# Antibody replacements against a blue copper domain protein

The target is the blue (type 1) copper domain-containing protein from Acetobacteraceae.

Target sequence: MSLPPMRRRELFAGAALTLAVIPAARAATARIVIDDYAFQPMELRIAAGTAVTWENRDSSPHNVVSSATPRVFRSRTMGTGEGFSFTFAEPGTYRYFCSLHPHMQAVVMVT

Starting antibody Fv, numbered sequentially along each chain: VH: EVQLVQSGAEVKKPGSSVKVSCKASGYTFTDYLIHWVRQAPGQGLEWIGYIIPEDGITKYAQKFQGRVTLTSDKSTSTAYMELSSLRSEDTAVYYCARGGDTGLDFRVWGQGTTVTVSS VL: DIQMTQSPSSLSASVGDRVTITCRASEHIRNYLSWYQQKPGKVPKLLIYNANKLAEGVPSRFSGSGSGTDFTLTISSLQPEDVATYYCQHDSKDPLTFGQGTRLEIK

This is the structural model for those sequences.
């Protein structure tokens, strides 16, 4: 018996006895590490609403710049240990690069 | 139309400092790095470092760390290189250069500034 | 630091010859390599970027090839105005470094 009208209510009558505390859903988060002149991972797949944080672990400075025109996001220059966060509200493909080292390319795919 | 114009030749004594200017025109100064490269007489090209004009962040070749200071002035679109504790082997032509849109291939060069260090 | 080693250090060739200059990187730099021409008394001029892409205004007799650690600049038919010193340069990571140069002369 799947979720029946009254029988499922009978089945769920016992379930109504107990209300588990469901943890409040947190906004999803993801992390990208900048190391050895590369974004890691170079391809990141996330759900819409995910906050992404970049952290620079290189001794060289780096930034994160959307390839779109106009730019969807642009970080300040990050020294070692500094970071940048952006929340991807809308589905899409978001290519980006380091404008200090333009060969450093990556993508965030948002569904 | 993109140009980098450098200050004139300098003659300096050992132990002193030199400050070379590089005035940019024909583009948005804060959109590109400024690199500094030198060439001693009869020698090859040597990368010194870069400055990010937007926020003043610098990176230096290890050889110059502690003796070079790169700065810029956004209001005049001018970059500066100061080299201290000069020695005779610092005699060279000093260039500023700007990279391209997709890499750090130096597409635009200043005319060069000859710095001569002699007693 | 990535060491860039050019070969040969100098060469002489005749007008019309095919000229080849090589550059080796001490570690893998993908295609992040540029070639410059510097004529006597002049500032360097970009010839090739990204290993094989011709810069604007550069004659088509110039070409670049290679990837990884081994790169080649080729002049398909040497002209008198090609007398210069040629430099390779990587932009894979900091610091940027140049090869020591190759001096090209006409016989």
């Amino acid at each position: 018996m799947s979720l029946p009208p009254m029988r499922r209510r009978e089945l769920f009558a016992g379930a109504a006895l107990t209300l588990a505390v469901i943890p409040a859903a947190r906004a999803a988060t993801a992390r990208i590490v900048i190391d050895d002149y590369a974004f890691q991972p170079m391809e990141l797949r996330i759900a819409a609403g995910t906050a992404v944080t970049w952290e620079n672990r290189d001794s060289s400075p780096h930034n994160v710049v959307s390839s779109a025109t106009p730019r969807v996001f642009r970080s300040r220059t990050m020294g070692t240990g500094e970071g940048f966060s952006f929340t991807f509200a809308e589905p899409g493909t978001y290519r980006y690069f380091c404008s200090l080292h333009p060969h450093m390319q990556a993508v965030v795919m948002v569904t | 139309e993109v140009q980098l114009v450098q200050s004139g030749a300098e003659v300096k004594k050992p132990g002193s400092s030199v400050k070379v200017s590089c005035k940019a025109s024909g583009y948005t100064f804060t959109d590109y790095l400024i690199h500094w490269v030198r060439q001693a007489p009869g020698q090859g090209l040597e990368w010194i470092g870069y400055i990010i004009p937007e926020d003043g962040i610098t990176k230096y070749a290890q050889k110059f760390q502690g003796r070079v200071t790169l700065t810029s002035d956004k209001s005049t679109s001018t970059a500066y290189m100061e080299l201290s504790s000069l020695r005779s082997e610092d005699t060279a032509v000093y260039y500023c250069a700007r990279g391209g849109d997709t890499g750090l291939d130096f597409r635009v060069w200043g005319q060069g500034t000859t710095v001569t260090v002699s007693s | 630091d990535i060491q860039m080693t050019q070969s040969p250090s100098s060469l002489s060739a005749s007008v019309g010859d095919r000229v080849t200059i090589t550059c080796r990187a001490s570690e893998h730099i993908r295609n992040y390599l540029s070639w410059y021409q510097q004529k006597p008394g002049k500032v360097p001029k970009l010839l090739i970027y990204n290993a094989n892409k011709l810069a604007e205004g550069v004659p088509s007799r110039f070409s670049g090839s290679g990837s990884g650690t081994d790169f080649t600049l080729t002049i398909s038919s040497l002209q008198p105005e090609d007398v210069a010193t040629y430099y390779c340069q990587h932009d894979s990571k900091d610091p940027l470094t140049f090869g020591q140069g190759t001096r090209l002369e006409i016989k």

All structures and effects on binding described here are computed rather than measured.

## Heavy-chain p.Leu104Tyr

What happens when tyrosine replaces this CDR-H3 leucine?

Prediction: The variant underperforms the starting design in silico, so leucine stays. Leu104 rests against target Pro102, whereas the tyrosine variant cannot be placed reliably on the target. A longer, hydroxyl-tipped ring may fit poorly beside the proline.

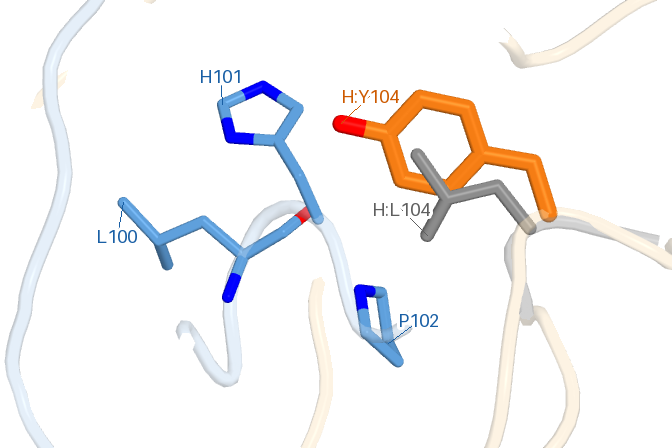
Heavy-chain p.Leu104Tyr overlaid on the earlier pose, with the old side chain gray, the new one orange and target Leu100, His101 and Pro102 blue. In every panel, a dashed line is a polar contact in that particular model; the discussion ignores those that don't recur across predictions.

## Heavy-chain p.Glu54Phe

How does an aromatic ring fare in place of this CDR-H2 acid?

Prediction: Predicted binding is stronger, and this becomes the best design so far. Glu54 has no lasting target contact, while Phe54 lies against target Arg74, and heavy-chain Leu33 gains contact with target Ser99. Aromatic faces pair well with arginine's flat, charged group, which may explain the gain.

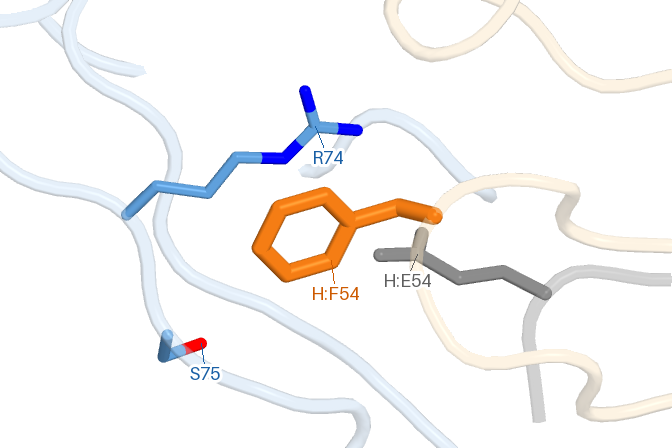
Heavy-chain p.Glu54Phe beside target Arg74 and Ser75.

## Heavy-chain p.Asp55Tyr

What if the neighboring CDR-H2 acid also becomes aromatic?

Prediction: The replacement is predicted to be severely damaging and is dropped. Asp55 hydrogen-bonds to the backbone and side chain of target Thr77. With tyrosine, no dependable binding arrangement emerges, suggesting that this spot needs a compact hydrogen-bond acceptor.

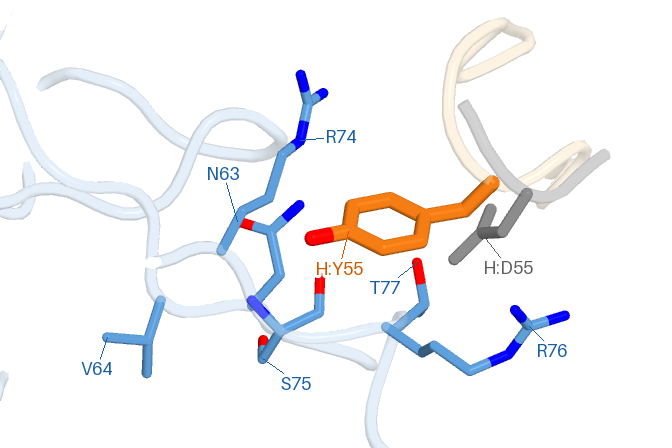
Heavy-chain p.Asp55Tyr overlaid on the earlier pose near target Asn63, Arg76 and Thr77.

## Heavy-chain p.Leu33Phe

Does a larger hydrophobic residue suit this CDR-H1 position?

Prediction: It ranks far lower than the best design so far, and leucine remains. Leu33 nestles against target Ser99 and Leu100, but the phenylalanine complex is too uncertain to interpret. The rigid ring may need more room than is available.

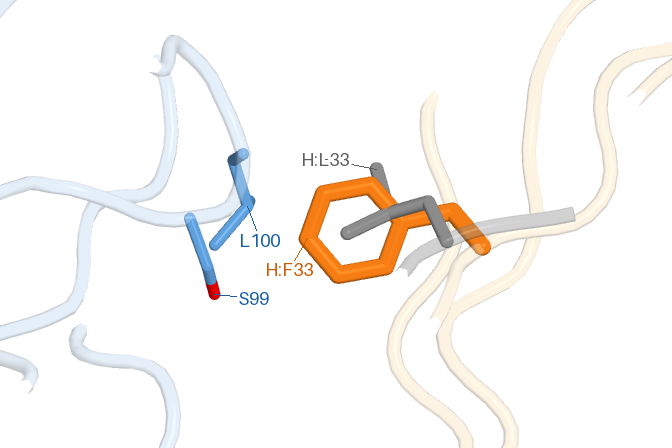
Heavy-chain p.Leu33Phe with target Ser99 and Leu100.

## Light-chain p.Asp91Gln

What follows when this CDR-L3 acid becomes a longer, neutral amide?

Prediction: The replacement is expected to reduce affinity greatly and is not kept. Asp91 touches and hydrogen-bonds to target His103. Gln91 makes only a backbone hydrogen bond there, and heavy-chain Thr102 loses its backbone hydrogen bonds to the same histidine. The disturbance thus appears to reach both antibody chains.

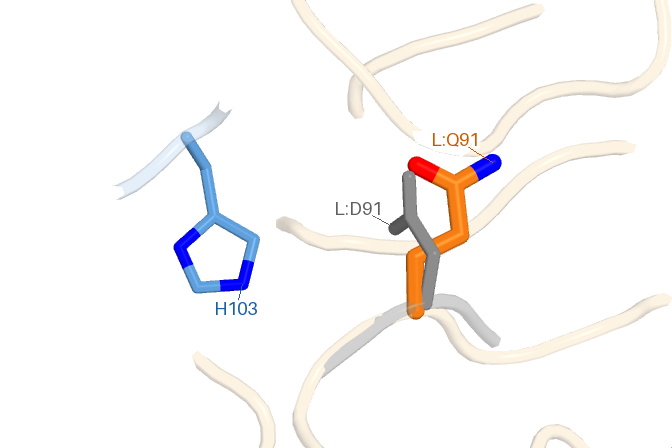
Light-chain p.Asp91Gln beside target His103.

## Heavy-chain p.Phe54Leu

How does leucine compare with the phenylalanine now in CDR-H2?

Prediction: Predicted binding is weaker, so Phe54 stays. Leucine still contacts target Arg74, but the backbone of heavy-chain Thr30 loses its hydrogen bond to that arginine. A flat ring may position the arginine better than a branched side chain does.

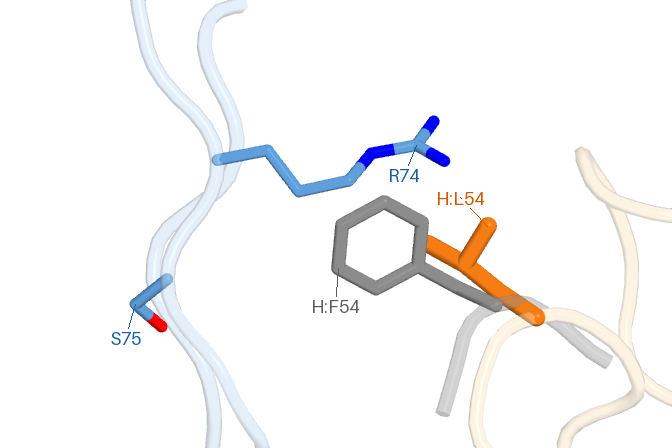
Heavy-chain p.Phe54Leu near target Arg74 and Ser75.

## Heavy-chain p.Thr102Glu

What does a negative charge do at this CDR-H3 position?

Prediction: The variant underperforms badly in silico, and threonine is retained. Thr102 bonds to target His103 through its backbone, while Glu102 finds no stable partner and the antibody shifts. Heavy-chain Leu104 leaves target Pro102, light-chain Asp91 loses its hydrogen bond to target His103, and light-chain Asp94 stops packing against target His101. The longer, charged side chain probably cannot fit the original arrangement.

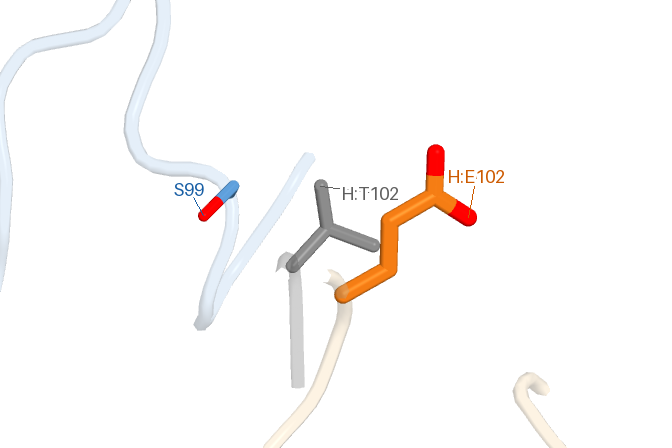
Heavy-chain p.Thr102Glu near target Ser99, with the earlier antibody overlaid on the new pose.

## Light-chain p.Asp94Val

How does valine fare in place of this CDR-L3 aspartate?

Prediction: Predicted binding is much weaker, and aspartate stays. Asp94 sits against target His101 and hydrogen-bonds to it, while its backbone bonds to target Tyr37. The valine variant yields no trustworthy placement, plausibly because its side chain cannot hydrogen-bond.

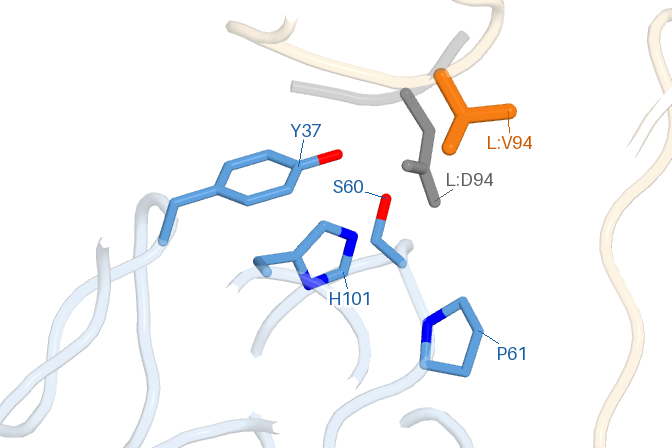
Light-chain p.Asp94Val overlaid on the earlier pose near target Tyr37, Ser60, Pro61 and His101.

## Heavy-chain p.Gly103His

What happens when this CDR-H3 glycine gains a side chain?

Prediction: Histidine is predicted to be tolerated, ranking about the same, and is not carried forward. Glycine only grazes target Pro102 and His103, and the new histidine makes no persistent contact.

Elsewhere, heavy-chain Phe54 reaches target Arg76, heavy-chain Thr102 meets target Phe97, and the light-chain Asp91 backbone bonds to target His103. However, Thr102 loses its bonds to target His103, and heavy-chain Asp31 loses its salt bridge to target Arg71. These gains and losses may cancel.

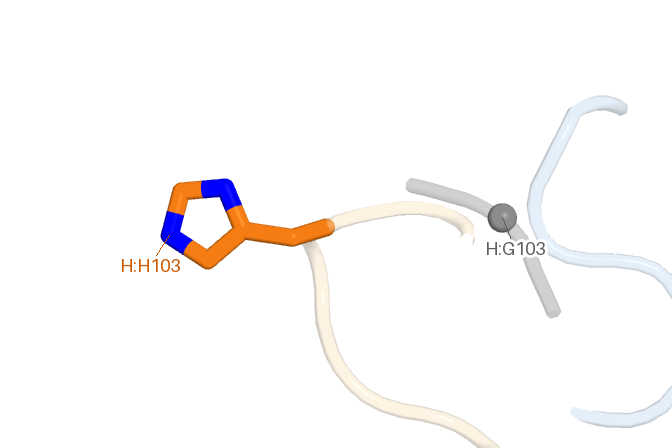
Heavy-chain p.Gly103His, with the earlier antibody overlaid on the new pose and no target residue close enough to draw.

## Light-chain p.Asp91Phe

How does an aromatic ring do at CDR-L3 position 91?

Prediction: The variant ranks lower, so Asp91 remains. Like glutamine, phenylalanine trades aspartate's contacts with target His103 for a backbone hydrogen bond. Heavy-chain Thr102 loses a backbone bond to that histidine, while light-chain Ser92 gains such a bond, perhaps making the setback milder than with glutamine.

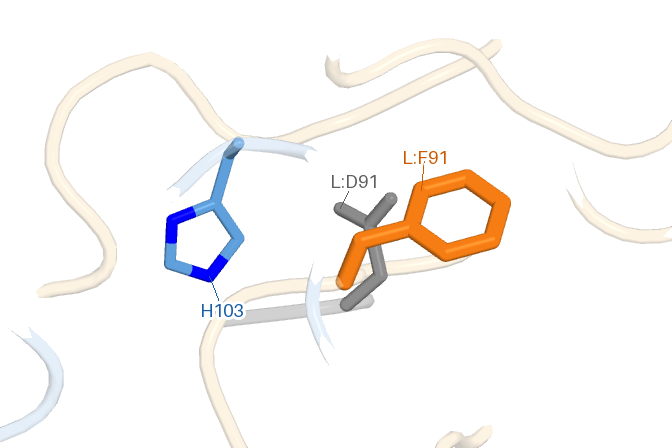
Light-chain p.Asp91Phe beside target His103.

## Heavy-chain p.Asp31Gln

What if glutamine replaces this CDR-H1 aspartate?

Prediction: Affinity is expected to fall sharply, and the replacement is discarded. Asp31 forms salt bridges with target Arg71 and Arg74. The neutral glutamine variant has no reliable modelled position, consistent with charge pairing anchoring this loop.

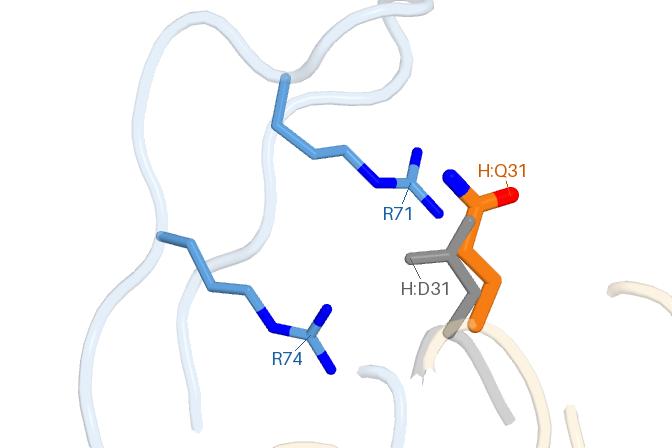
Heavy-chain p.Asp31Gln overlaid on the earlier pose near target Arg71 and Arg74.

## Light-chain p.Ser92Trp

What comes of exchanging this small CDR-L3 residue for tryptophan?

Prediction: The replacement is expected to enhance affinity and joins heavy-chain Phe54 in the best design so far. Serine only brushes target Tyr37, whereas tryptophan presses against target Tyr37 and His103 and bonds to the latter through its backbone. Heavy-chain Asp101 gains contacts with target Phe97 and Gln105, and light-chain Arg30 forms a salt bridge with target Asp36.

Heavy-chain Thr102 and light-chain Asp91 lose their hydrogen bonds to target His103. The broader packing apparently outweighs that loss.

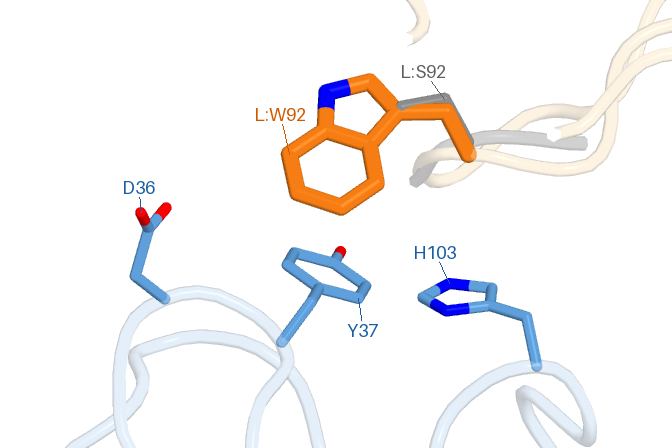
Light-chain p.Ser92Trp with target Asp36, Tyr37 and His103.

## Heavy-chain p.Ile57Tyr

Does tyrosine suit this CDR-H2 isoleucine position?

Prediction: The variant outperforms the best design so far in silico and takes its place. Ile57 contacts target Thr77, and Tyr57 keeps that contact while reaching target Pro61. Heavy-chain Asp55 also meets target Arg76, although light-chain Arg30 loses its salt bridge to target Asp36. The ring's greater reach probably accounts for the benefit.

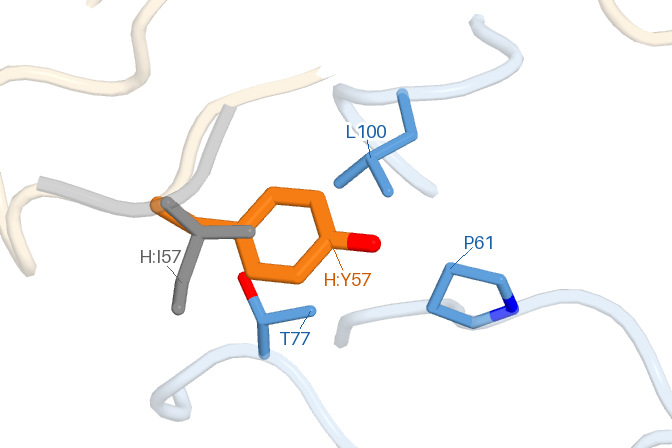
Heavy-chain p.Ile57Tyr with target Pro61, Thr77 and Leu100.

## Heavy-chain p.Asp31Glu

What if this CDR-H1 acid keeps its charge but grows longer?

Prediction: The variant ranks lower, and aspartate stays. Glutamate preserves the salt bridges to target Arg71 and Arg74 but lacks aspartate's packing and backbone bond with Arg71. Heavy-chain Asp101 loses contact with target Arg71 and Phe97, as does heavy-chain Asp55 with target Arg76. New backbone bonds from light-chain Asp91 to target His103 and light-chain Asp94 to target Tyr37 seem insufficient compensation. Alongside glutamine's larger drop, this suggests that both charge and length matter.

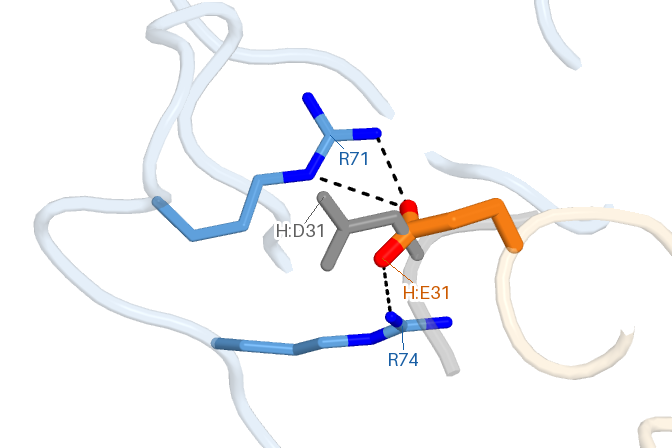
Heavy-chain p.Asp31Glu beside target Arg71 and Arg74.

## Light-chain p.Tyr32Asn

How does asparagine compare with this CDR-L1 tyrosine?

Prediction: The replacement is predicted to be damaging, so tyrosine is kept. Either residue lies against target His103, and the contacts do not explain the difference.

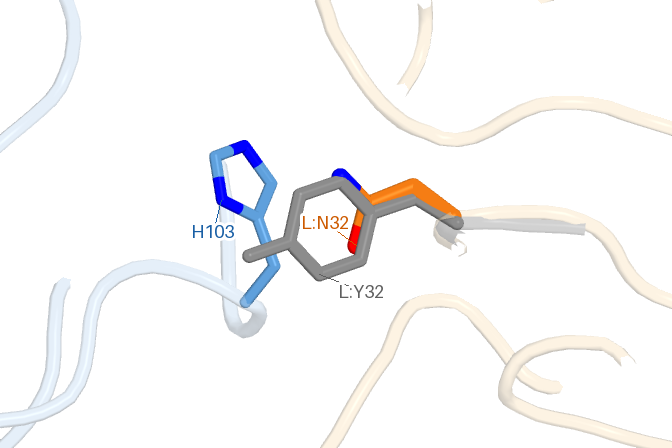
Light-chain p.Tyr32Asn beside target His103.

## The resulting design

The overall best design carries heavy-chain p.Glu54Phe and p.Ile57Tyr with light-chain p.Ser92Trp. Its predicted binding is far stronger than the starting design's, and its interface is modelled with confidence.

Final sequence: VH: EVQLVQSGAEVKKPGSSVKVSCKASGYTFTDYLIHWVRQAPGQGLEWIGYIIPFDGYTKYAQKFQGRVTLTSDKSTSTAYMELSSLRSEDTAVYYCARGGDTGLDFRVWGQGTTVTVSS VL: DIQMTQSPSSLSASVGDRVTITCRASEHIRNYLSWYQQKPGKVPKLLIYNANKLAEGVPSRFSGSGSGTDFTLTISSLQPEDVATYYCQHDWKDPLTFGQGTRLEIK

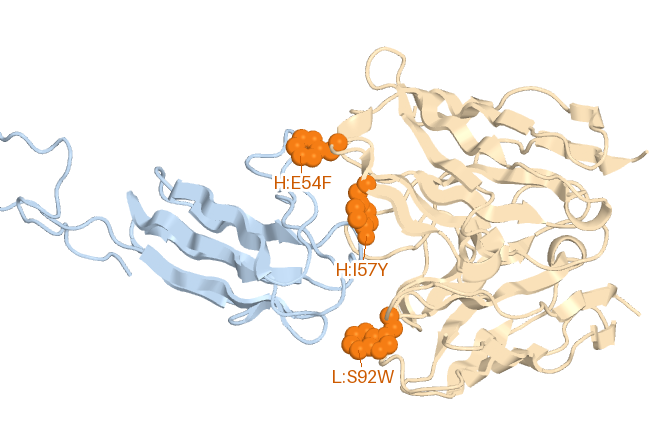
The whole final complex, with the target pale blue, the antibody pale orange and the replaced side chains as orange spheres.

## What this target wants from a binder

The predictions favor aromatic rings where they extend a sparse contact or create a new one: heavy-chain Phe54 against target Arg74 and Arg76, heavy-chain Tyr57 against target Pro61 and Thr77, and light-chain Trp92 against target Tyr37 and His103. They also favor keeping light-chain Tyr32 beside that histidine.

Short acids are preferred at the polar anchors: heavy-chain Asp31 for target Arg71 and Arg74, heavy-chain Asp55 for target Thr77, and light-chain Asp94 for target His101. Light-chain Asp91 also outranks the alternatives tried, although its hydrogen bond is absent from the final model.

Bulk alone is not rewarded. The predictions favor leucine over the rings tried at heavy-chain positions 33 and 104, which face target Ser99 and Pro102. They also argue against glutamate at heavy-chain position 102, and against lengthening or neutralizing the anchoring aspartates.